# A nanobody against a Bacillus metallophosphoesterase

Target, a metallophosphoesterase from Bacillus sp. MUM 116 (possibly one domain of it): MMIDPNQIFEQSKDVIVSNMGQEKVMLSIANGRYYNLGELGGDIWELLCEPKTINQLISELLEVYDVDRVQCEQQVSTFLRHLFEEQLIKFS

Starting nanobody, numbered sequentially and not by an antibody scheme: EVQLVESGGGLVQAGDSLRLSCTASGRLTSRVVMAWFRQAPGKEREFVSVILTSSGLTDYADSVRGRFSISADSAKNTVYLQMNSLKPEDTAVYYCAVDDIRENNFMTDFDDLEHWGQGTQVTVSS

Folding the sequences together gives this model.
């Protein structure tokens, strides 16, 4: 786990997004890939419509999902790393 | 198993237009990525255009942006590529590819889509 709790994340600008029911699918021509964020990843993406820290994301997700904080933190941390590595989100 | 049949290729002159079709047989969901690629002799296959059928979102390689247009008719399981203002460098075998988007795959390379057609030749003479 290497996410700075004070680091603010935001969506990258050049990402094309489509809704598939409650899931989000994203296209990146630059990366030559498409991404299925799933339902959780889609919710994280929507929350990042405003720049947020990881703790803000966790707190908001715990209002919706019935999971403990440690489990939520692990899942959010993993997903943020994936999004950042693919340049779908960036530091603010 | 899904099978793809491309059609509409041919020999045309520079400046002409051509419309390719790709029809999928077999079972696809409403959650489909459909794409066109092309491969000129002696070159690697390159991405041309993509559409997400559920939303109609599209994108294009820079080399064709503004000249090519992708569309889909989901009722017919068919994707079209309208190619306008054709140039000799557009000469290639054009391939259709499709992927049924699944929840368990975070990312998929466009070069690794699940089903591919046999291709249709487009030749643009000067």
């Amino acid at each position: 786990m290497m996410i700075d709790p004070n680091q603010i994340f935001e969506q990258s600008k050049d990402v094309i997004v489509s809704n598939m029911g409650q899931e989000k699918v994203m296209l990146s021509i630059a990366n030559g890939r498409y991404y299925n964020l799933g339902e959780l990843g889609g919710d994280i993406w929507e929350l990042l419509c405003e720049p947020k820290t990881i703790n803000q994301l966790i707190s908001e997700l715990l209002e919706v999902y019935d999971v403990d904080r440690v489990q939520c933190e692990q899942q959010v941390s993993t997903f943020l790393r994936h999004l950042f590595e693919e340049q779908l989100i960036k530091f603010s | 198993e899904v099978q793809l049949v491309e059609s509409g290729g041919g020999l045309v002159q520079a400046g002409d237009s051509l419309r390719l079709s790709c029809t999928a047989s077999g079972r696809l969901t409403s959650r489909v990525v459909m794409a066109w690629f092309r491969q000129a002799p002696g070159k690697e296959r390159e991405f041309v255009s993509v559409i997400l059928t559920s939303s109609g979102l599209t994108d294009y390689a820079d080399s064709v942006r503004g000249r090519f247009s992708i569309s889909a008719d989901s009722a017919k399981n068919t994707v079209y590529l309208q190619m306008n203002s054709l140039k000799p460098e557009d000469t290639a075998v054009y391939y259709c590819a499709v992927d049924d988007i699944r929840e368990n795959n975070f990312m998929t390379d466009f070069d690794d889509l699940e089903h591919w057609g046999q291709g249709t030749q487009v030749t643009v003479s000067s």

The site lay mostly on the target's strands, from Ile16 to Leu37, with Phe79, His82, Leu83 and Glu86 on a neighbouring helix. The binder's CDR2 covered the region around Ile16, Ser18 and Leu27, while CDR3 ran along target residues 32 to 36 and reached the helix. All structures and binding effects described here were computed, not measured. Each mutant was built on the reference, the best design up to that point.

## CDR2 and CDR3 on the target's strands

In L52V/N105K, binder Leu52 had rested on target Val25 and Leu27, and Asn105 had only grazed Asn36. The binder bearing these changes was predicted to outperform the starting design and became the reference. Val52 kept both hydrophobic partners, and Lys105 stayed peripheral. The shorter side chain may have fitted more easily, but the contacts did not explain the gain.

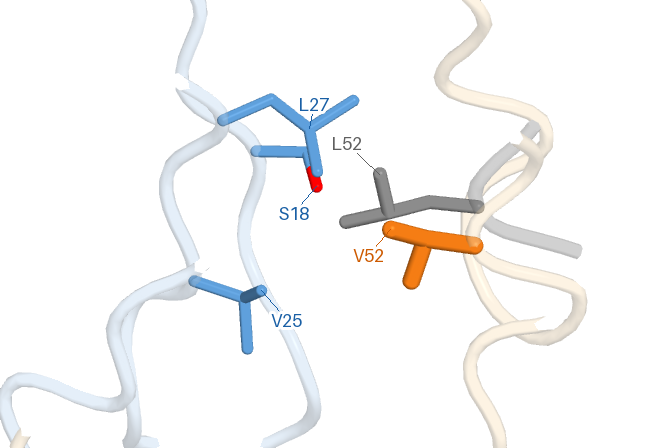
L52V beside Ser18, Val25 and Leu27, with the old side chain in gray, the new one in orange and target residues in blue. Throughout, dashed lines are the polar contacts of just the one model drawn; the description keeps to bonds found in a majority of the models.

L57W/D59T/T108L changed binder Leu57, which lay on target residues 16 to 18 and Leu27; Asp59, on Ile16 and Ile29; and Thr108, backbone-paired with Tyr34. Together they severely compromised predicted affinity. Leu108 kept the pairing, but Thr59 lost Ile29, and binder positions 50, 52 and 57 all lost Leu27. The bulky tryptophan may have lifted CDR2 off that patch.

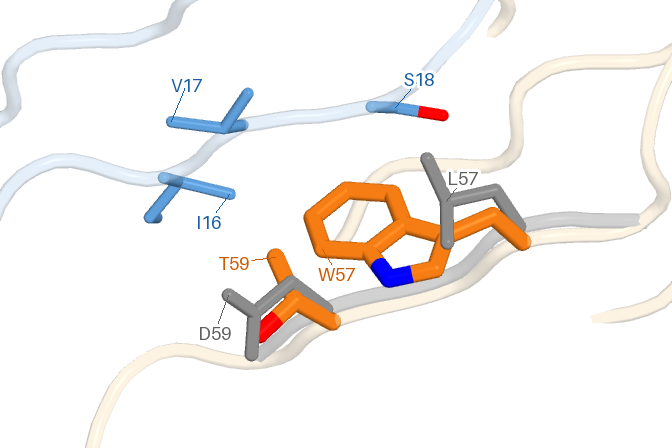
L57W and D59T near target Ile16, Val17 and Ser18, with the old binder laid onto the new pose.

Consider R102L/D109H/F110Y. The backbone of binder Arg102 had hydrogen-bonded to target Asn36, Asp109 had formed a salt bridge with Arg33, and Phe110 had nestled among Leu27, Ile29 and residues 32 to 34. Modelled binding was much worse. The backbone bonds survived, but His109 merely packed against Gly32 and Arg33, Tyr110 lost Leu27, and binder Phe106 lost Leu37. The added hydroxyl may have suited the largely nonpolar pocket poorly.

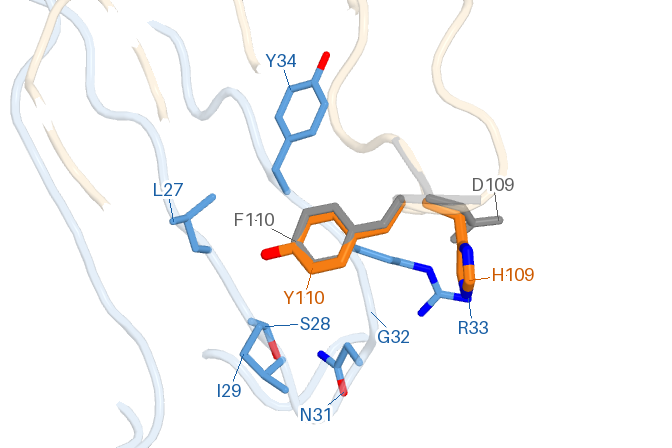
F110Y and D109H with target Leu27, Ile29, Gly32, Arg33 and Tyr34.

Next was R31Y/S55Y/F110W, replacing binder Arg31, salt-bridged to target Glu23; Ser55, hydrogen-bonded to Ser18; and Phe110 in its pocket. Its predicted binding was far weaker than the reference's. The tyrosines found surfaces to lie on but gave up both polar interactions, while Trp110 traded Tyr34 for Ser28. Lost polar pairing and added bulk were both plausible causes.

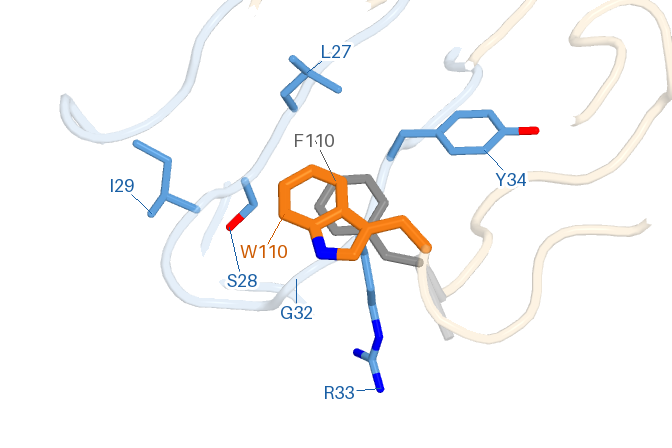
F110W among target residues 27 to 29 and 32 to 34.

S55T/I101V altered the binder's partner for target Ser18 and shortened Ile101, which touched Met20, Val25, Tyr34 and Asn36. The predicted result was neutral, and the reference stayed. Thr55 retained the hydrogen bond and added packing on Ser18 and Met20, while Val101 lost Val25. Either both changes were mild or they offset each other.

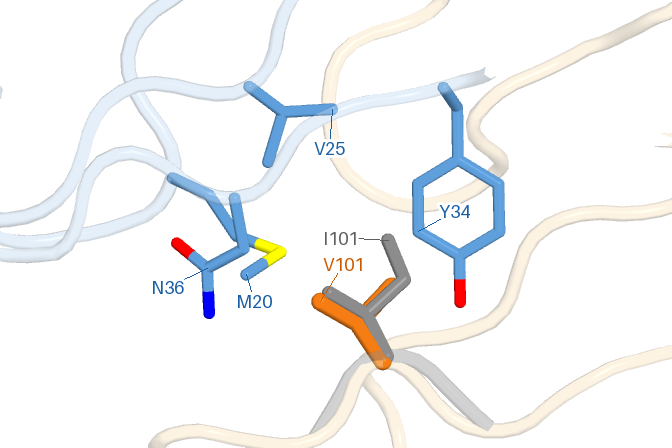
I101V with target Met20, Val25, Tyr34 and Asn36.

## The helix and the surroundings of Tyr34

L57Y/F106P/T108S changed binder Leu57 and Thr108 along with Phe106, whose ring lay against target Tyr35, Leu37, Phe79, His82 and Leu83. The mutant was dropped, its predicted binding being much poorer. Pro106 lost all that packing, and Tyr57 lost Leu27, whereas Ser108 behaved like threonine. Emptying the hydrophobic pocket beside the helix was probably costly.

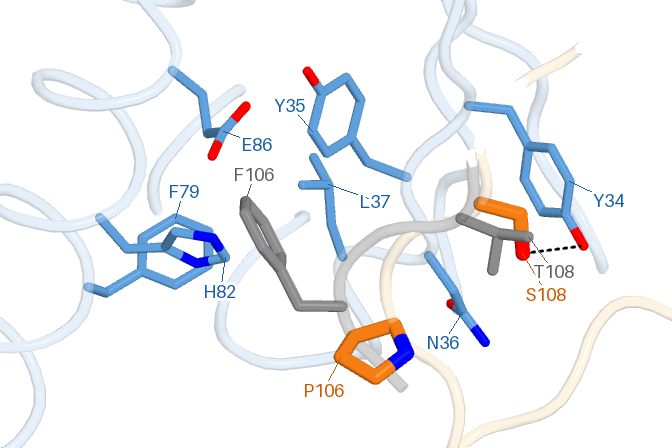
F106P and T108S with target residues 34 to 37, Phe79, His82 and Glu86.

D99Y/I101V paired the shortening of binder Ile101 with replacement of Asp99, which hydrogen-bonded to target Tyr34. This binder fell far short of the reference in the prediction, and no reliable pose emerged. Since I101V had been tolerated alongside S55T, suspicion fell on Tyr99, a large ring in place of a compact hydrogen-bond acceptor.

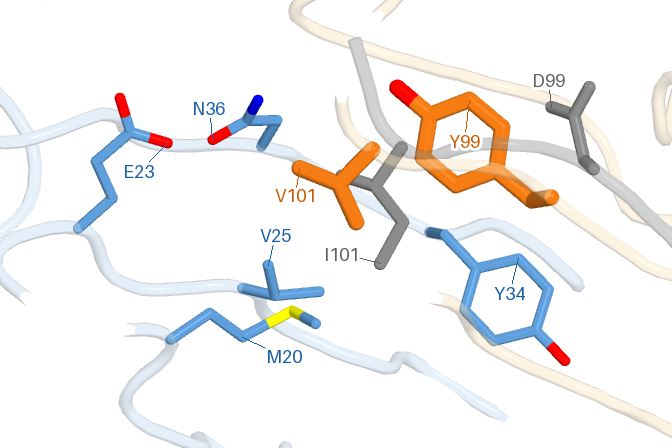
I101V and D99Y with target Met20, Val25, Tyr34 and Asn36.

In V33T/V50L/S54R, binder Val33 had touched target Tyr34, Val50 had touched Leu27, and Ser54 had brushed Met20. The changes sharply reduced expected affinity. Thr33 scarcely reached Tyr34, and Arg54 settled on Met20. Leu50 kept Leu27 and binder Asp59 gained it, but Val52 and Leu57 lost it, suggesting that the larger residue displaced its neighbours.

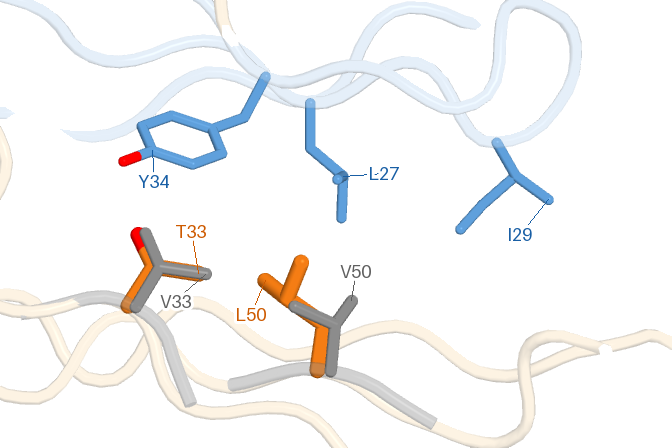
V50L and V33T near target Leu27, Ile29 and Tyr34.

Take L57F/T108S/L113F, which changed binder Leu57 on the strands and Thr108 and Leu113, both against target Tyr34. It worsened modelled binding. Ser108 and Phe113 kept Tyr34, but Phe57 lost Val17 and Leu27, and binder Val52 lost Leu27 too. Every aromatic tried at 57 had come with poorer packing on Leu27, pointing to a size limit, although position 108 had also changed each time.

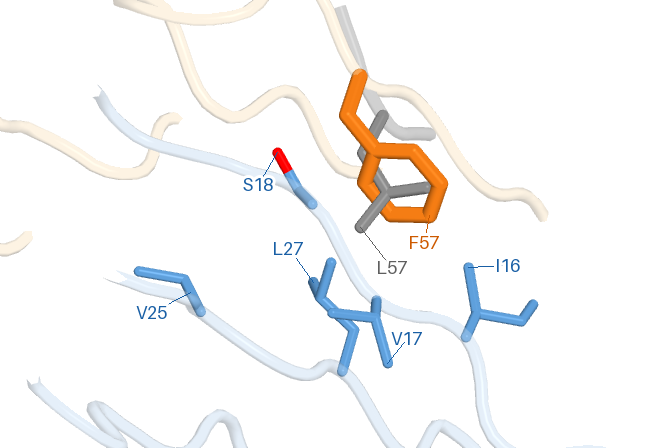
L57F with target Ile16, Val17, Ser18, Val25 and Leu27.

S54N/D109N/F110L involved binder Ser54 near target Met20, the Asp109 salt bridge to Arg33, and the Phe110 ring. Computed binding was on par with the reference, which was retained. Asn54 packed on Met20, Asn109 hydrogen-bonded to Arg33, and Leu110 lost Leu27 and Ile29 but kept its backbone bond to Gly32. The salt bridge thus looked dispensable, and position 110 seemed to accept shrinking more readily than growth.

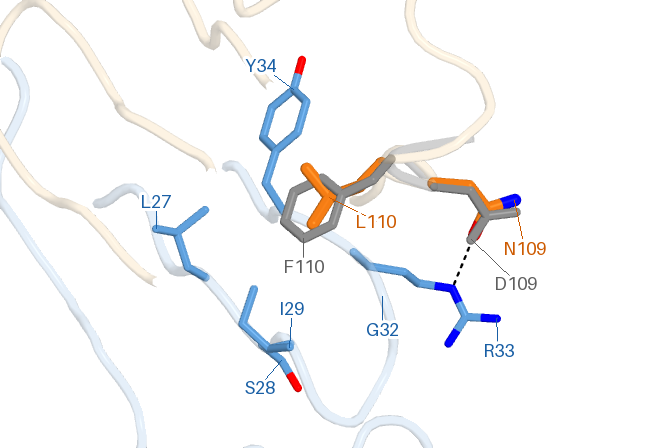
F110L and D109N with target Leu27, Ile29, Gly32, Arg33 and Tyr34.

V52L/I101V/F106I restored the original leucine at binder position 52, over target Val25 and Leu27, shortened Ile101, and replaced Phe106 beside the helix. The prediction was a major setback. Leu52 missed Leu27 and Val101 missed Val25, while Ile106 retained only its backbone bond to Asn36. As with proline, the pocket went unfilled, so hydrophobicity without the ring's reach was probably insufficient.

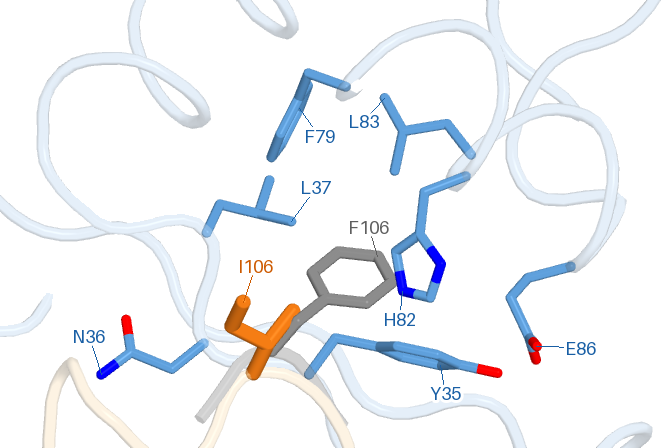
F106I with target Tyr35, Leu37, Phe79, His82 and Leu83.

## Around Ser18 and Met20

S55T/L57V/D109A changed binder Ser55 and Leu57, both at target Ser18, and Asp109, opposite Arg33. This mutant was predicted to bind better and became the reference. Thr55 held its hydrogen bond, Val57 packed only on Ser18, and binder Val52 gained Ser18. Ala109 hardly met the target, confirming that the modelled interface could do without the salt bridge. A more compact CDR2 may have seated better, though no change was isolated.

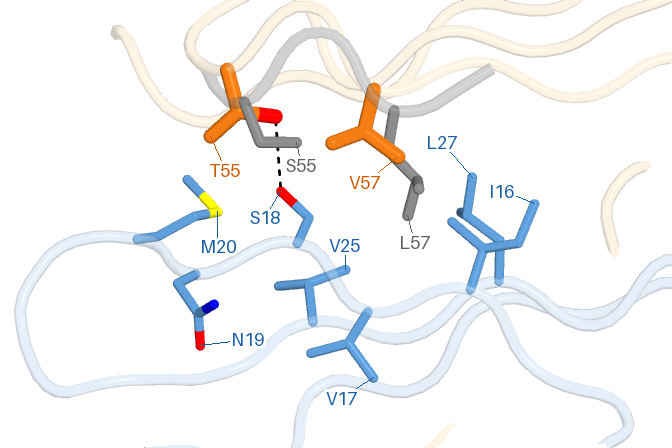
L57V and S55T with target residues 16 to 20, Val25 and Leu27.

In V33I/T58S, binder Val33 had lain on target Tyr34, and Thr58 had skimmed Ile16. The binder carrying both performed like the reference in the prediction and was not adopted. Ile33 kept Tyr34, Ser58 remained marginal, and binder Val52 picked up Met20. Both conservative changes appeared easy to accommodate.

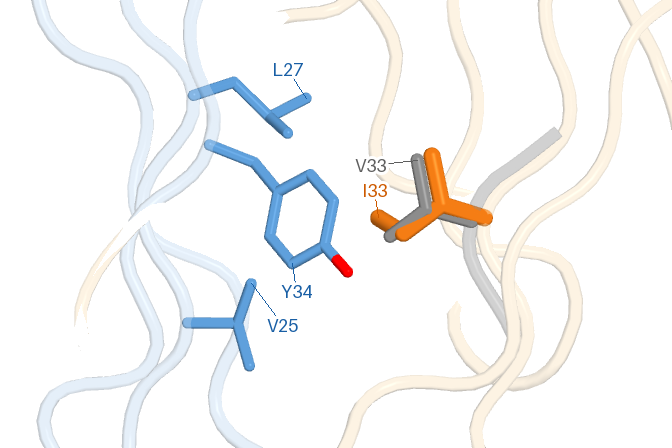
V33I with target Val25, Leu27 and Tyr34.

R31Y/T55I/E103P replaced the binder's partners for target Glu23 and Ser18, plus Glu103, which by then only brushed Asn36. Predicted affinity suffered heavily. Tyr31 and Ile55 both lay on Met20, with neither the salt bridge nor the hydrogen bond, and Pro103 stayed peripheral. The same two interactions had vanished in the earlier R31Y mutant, suggesting that at least one mattered, though proline may also have strained CDR3.

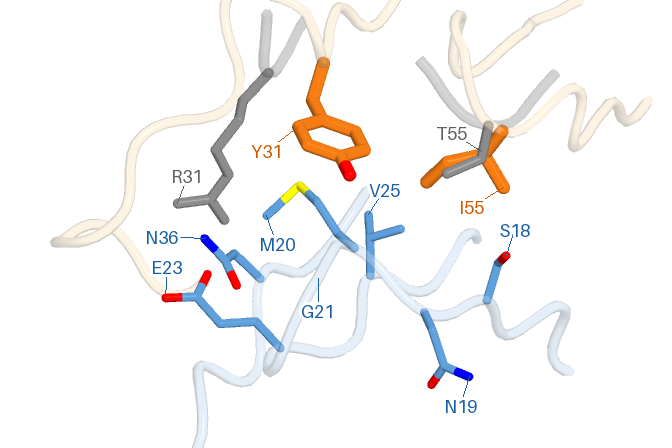
T55I and R31Y with target Ser18, Met20 and Glu23.

Now consider S54E/T58S/L113F. Binder Ser54 and Thr58 had sat at the fringes of target Met20 and Ile16, and Leu113 against Tyr34. The combination improved modelled binding and became the reference. Glu54 and binder Val52 packed on Met20, Val57 reached Ile16, and Phe113 lay on Tyr34, while Phe110 exchanged Leu27 for Ser28. Fuller cover of Met20 and a ring against Tyr34 were plausible contributors. The earlier setback containing L113F may therefore have come from its companions.

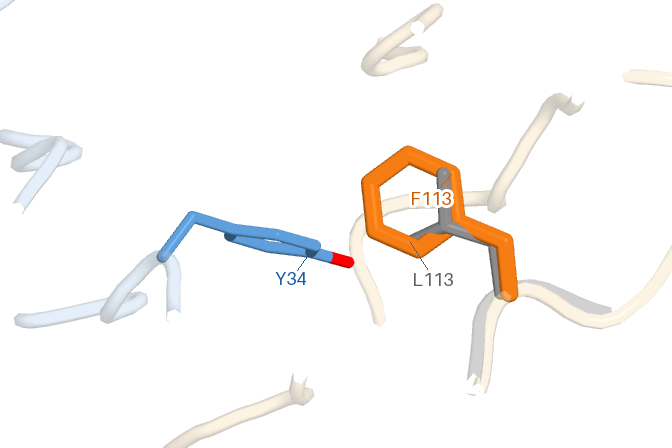
L113F beside target Tyr34.

## Tyr34 and the adjoining strands

D99L/I101V changed binder Asp99, hydrogen-bonded to target Tyr34, and Ile101, which spanned Met20, Val25, Tyr34 and Asn36. Its predicted binding was far below the reference's. Leu99 touched Tyr34 but could not hydrogen-bond, Val101 kept only Tyr34, and binder Arg102 lost its backbone bond to Asn36. Asp99 seemed to help position this stretch of CDR3.

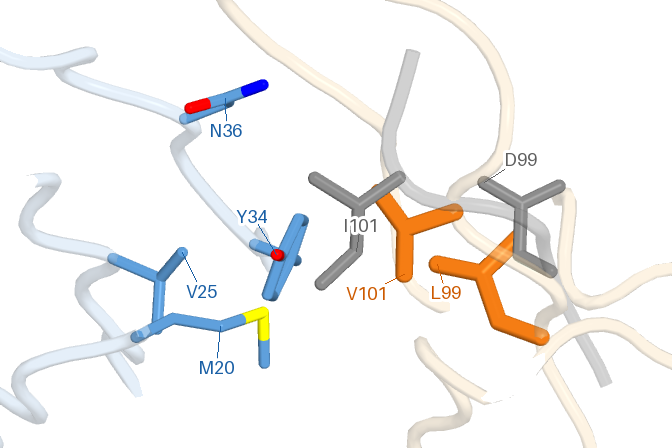
I101V and D99L with target Met20, Val25, Tyr34 and Asn36.

E54A/D99L/M107G removed binder Glu54 from target Met20, Asp99 from Tyr34, and Met107 from Arg33, Tyr35 and Glu86. It amounted to a large predicted loss, with no trustworthy pose to inspect. Losing Asp99 may have been enough, but glycine also removed a side chain linking strand to helix and could have loosened the loop.

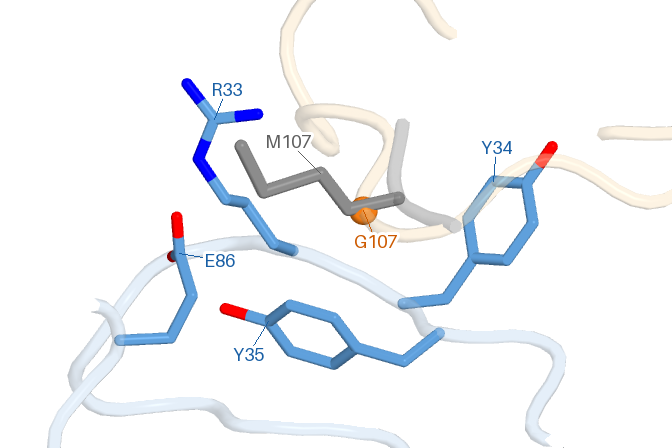
M107G with target Arg33, Tyr34, Tyr35 and Glu86.

V52D/R102Y/K105R changed binder Val52, packed on target Ser18, Met20 and Leu27, together with Arg102 and Lys105 near Asn36. Expected to bind far worse, this mutant was discarded. Its pose was too uncertain to read. A carboxylate on the hydrophobic patch was a likely cause, although the other mutant lacking Arg102 had also fared badly.

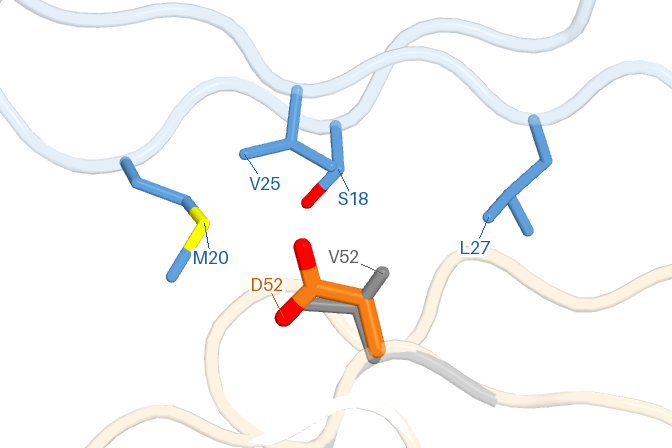
V52D near target Ser18, Met20, Val25 and Leu27, with the mutant laid onto the earlier design's pose.

T55V/D99E/F113L altered binder Thr55, hydrogen-bonded to target Ser18, and Asp99 and Phe113, both on Tyr34. The binder bearing them was predicted to underperform the reference. Glu99 kept the hydrogen bond and Leu113 the packing, but Val55 could only rest on Ser18, and binder Val52 and Glu54 lost Met20. Since valine resembles threonine in shape, the missing hydroxyl was a reasonable suspect.

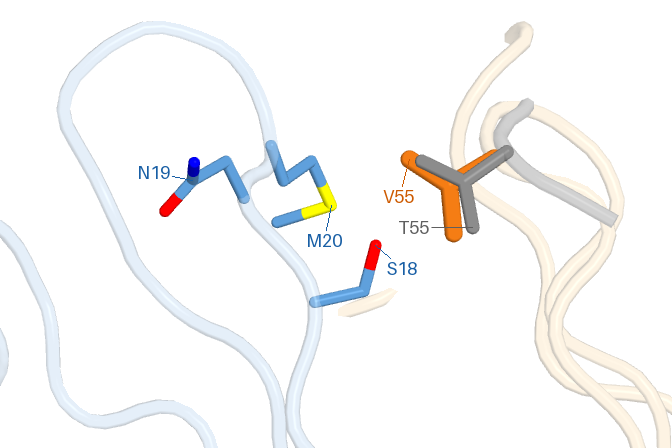
T55V with target Ser18, Asn19 and Met20.

## The resulting complex

The best design carried L52V/S54E/S55T/L57V/T58S/N105K/D109A/L113F. It was predicted to bind far better than the starting nanobody, with a confidently modelled interface.

Final sequence: EVQLVESGGGLVQAGDSLRLSCTASGRLTSRVVMAWFRQAPGKEREFVSVIVTETGVSDYADSVRGRFSISADSAKNTVYLQMNSLKPEDTAVYYCAVDDIRENKFMTAFDDFEHWGQGTQVTVSS

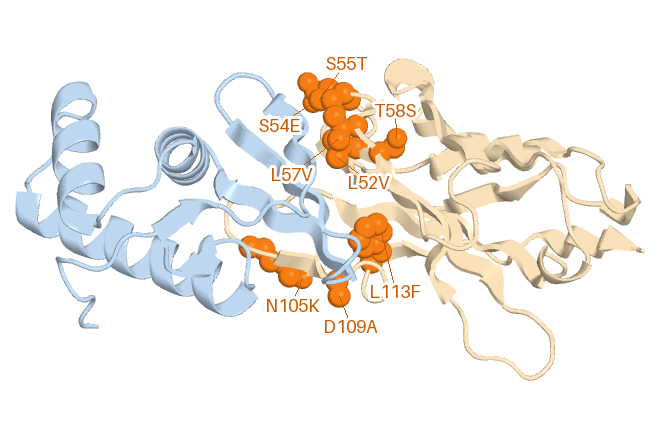
The whole final complex, with the target in pale blue, the binder in pale orange and side chains that differ from the start as orange spheres.

## What the target wants

Every mutant combined changes, so preferences at single positions remain inferences. The predictions favoured a CDR3 whose backbone paired with target Gly32, Tyr34 and Asn36, with binder Phe106 filling the pocket beside the helix and Met107 alongside. Position 110 suited phenylalanine and tolerated leucine. Target Tyr34 was best served by a carboxylate at binder position 99, preferably aspartate, and hydrophobic side chains at 33, 101 and 113. Its neighbour Arg33 needed no acidic partner.

In CDR2, the predictions favoured compact valines at 50, 52 and 57 over the target's Ile16, Ser18 and Leu27, a small hydroxyl side chain at 55 for Ser18, and glutamate at 54 against Met20. In CDR1, they favoured keeping Arg31 opposite target Glu23.

The changes to avoid, on these predictions, were aromatics at 57, rings larger than phenylalanine at 110, charge at 52, and loss of the ring at 106, the carboxylate at 99 or the hydroxyl at 55.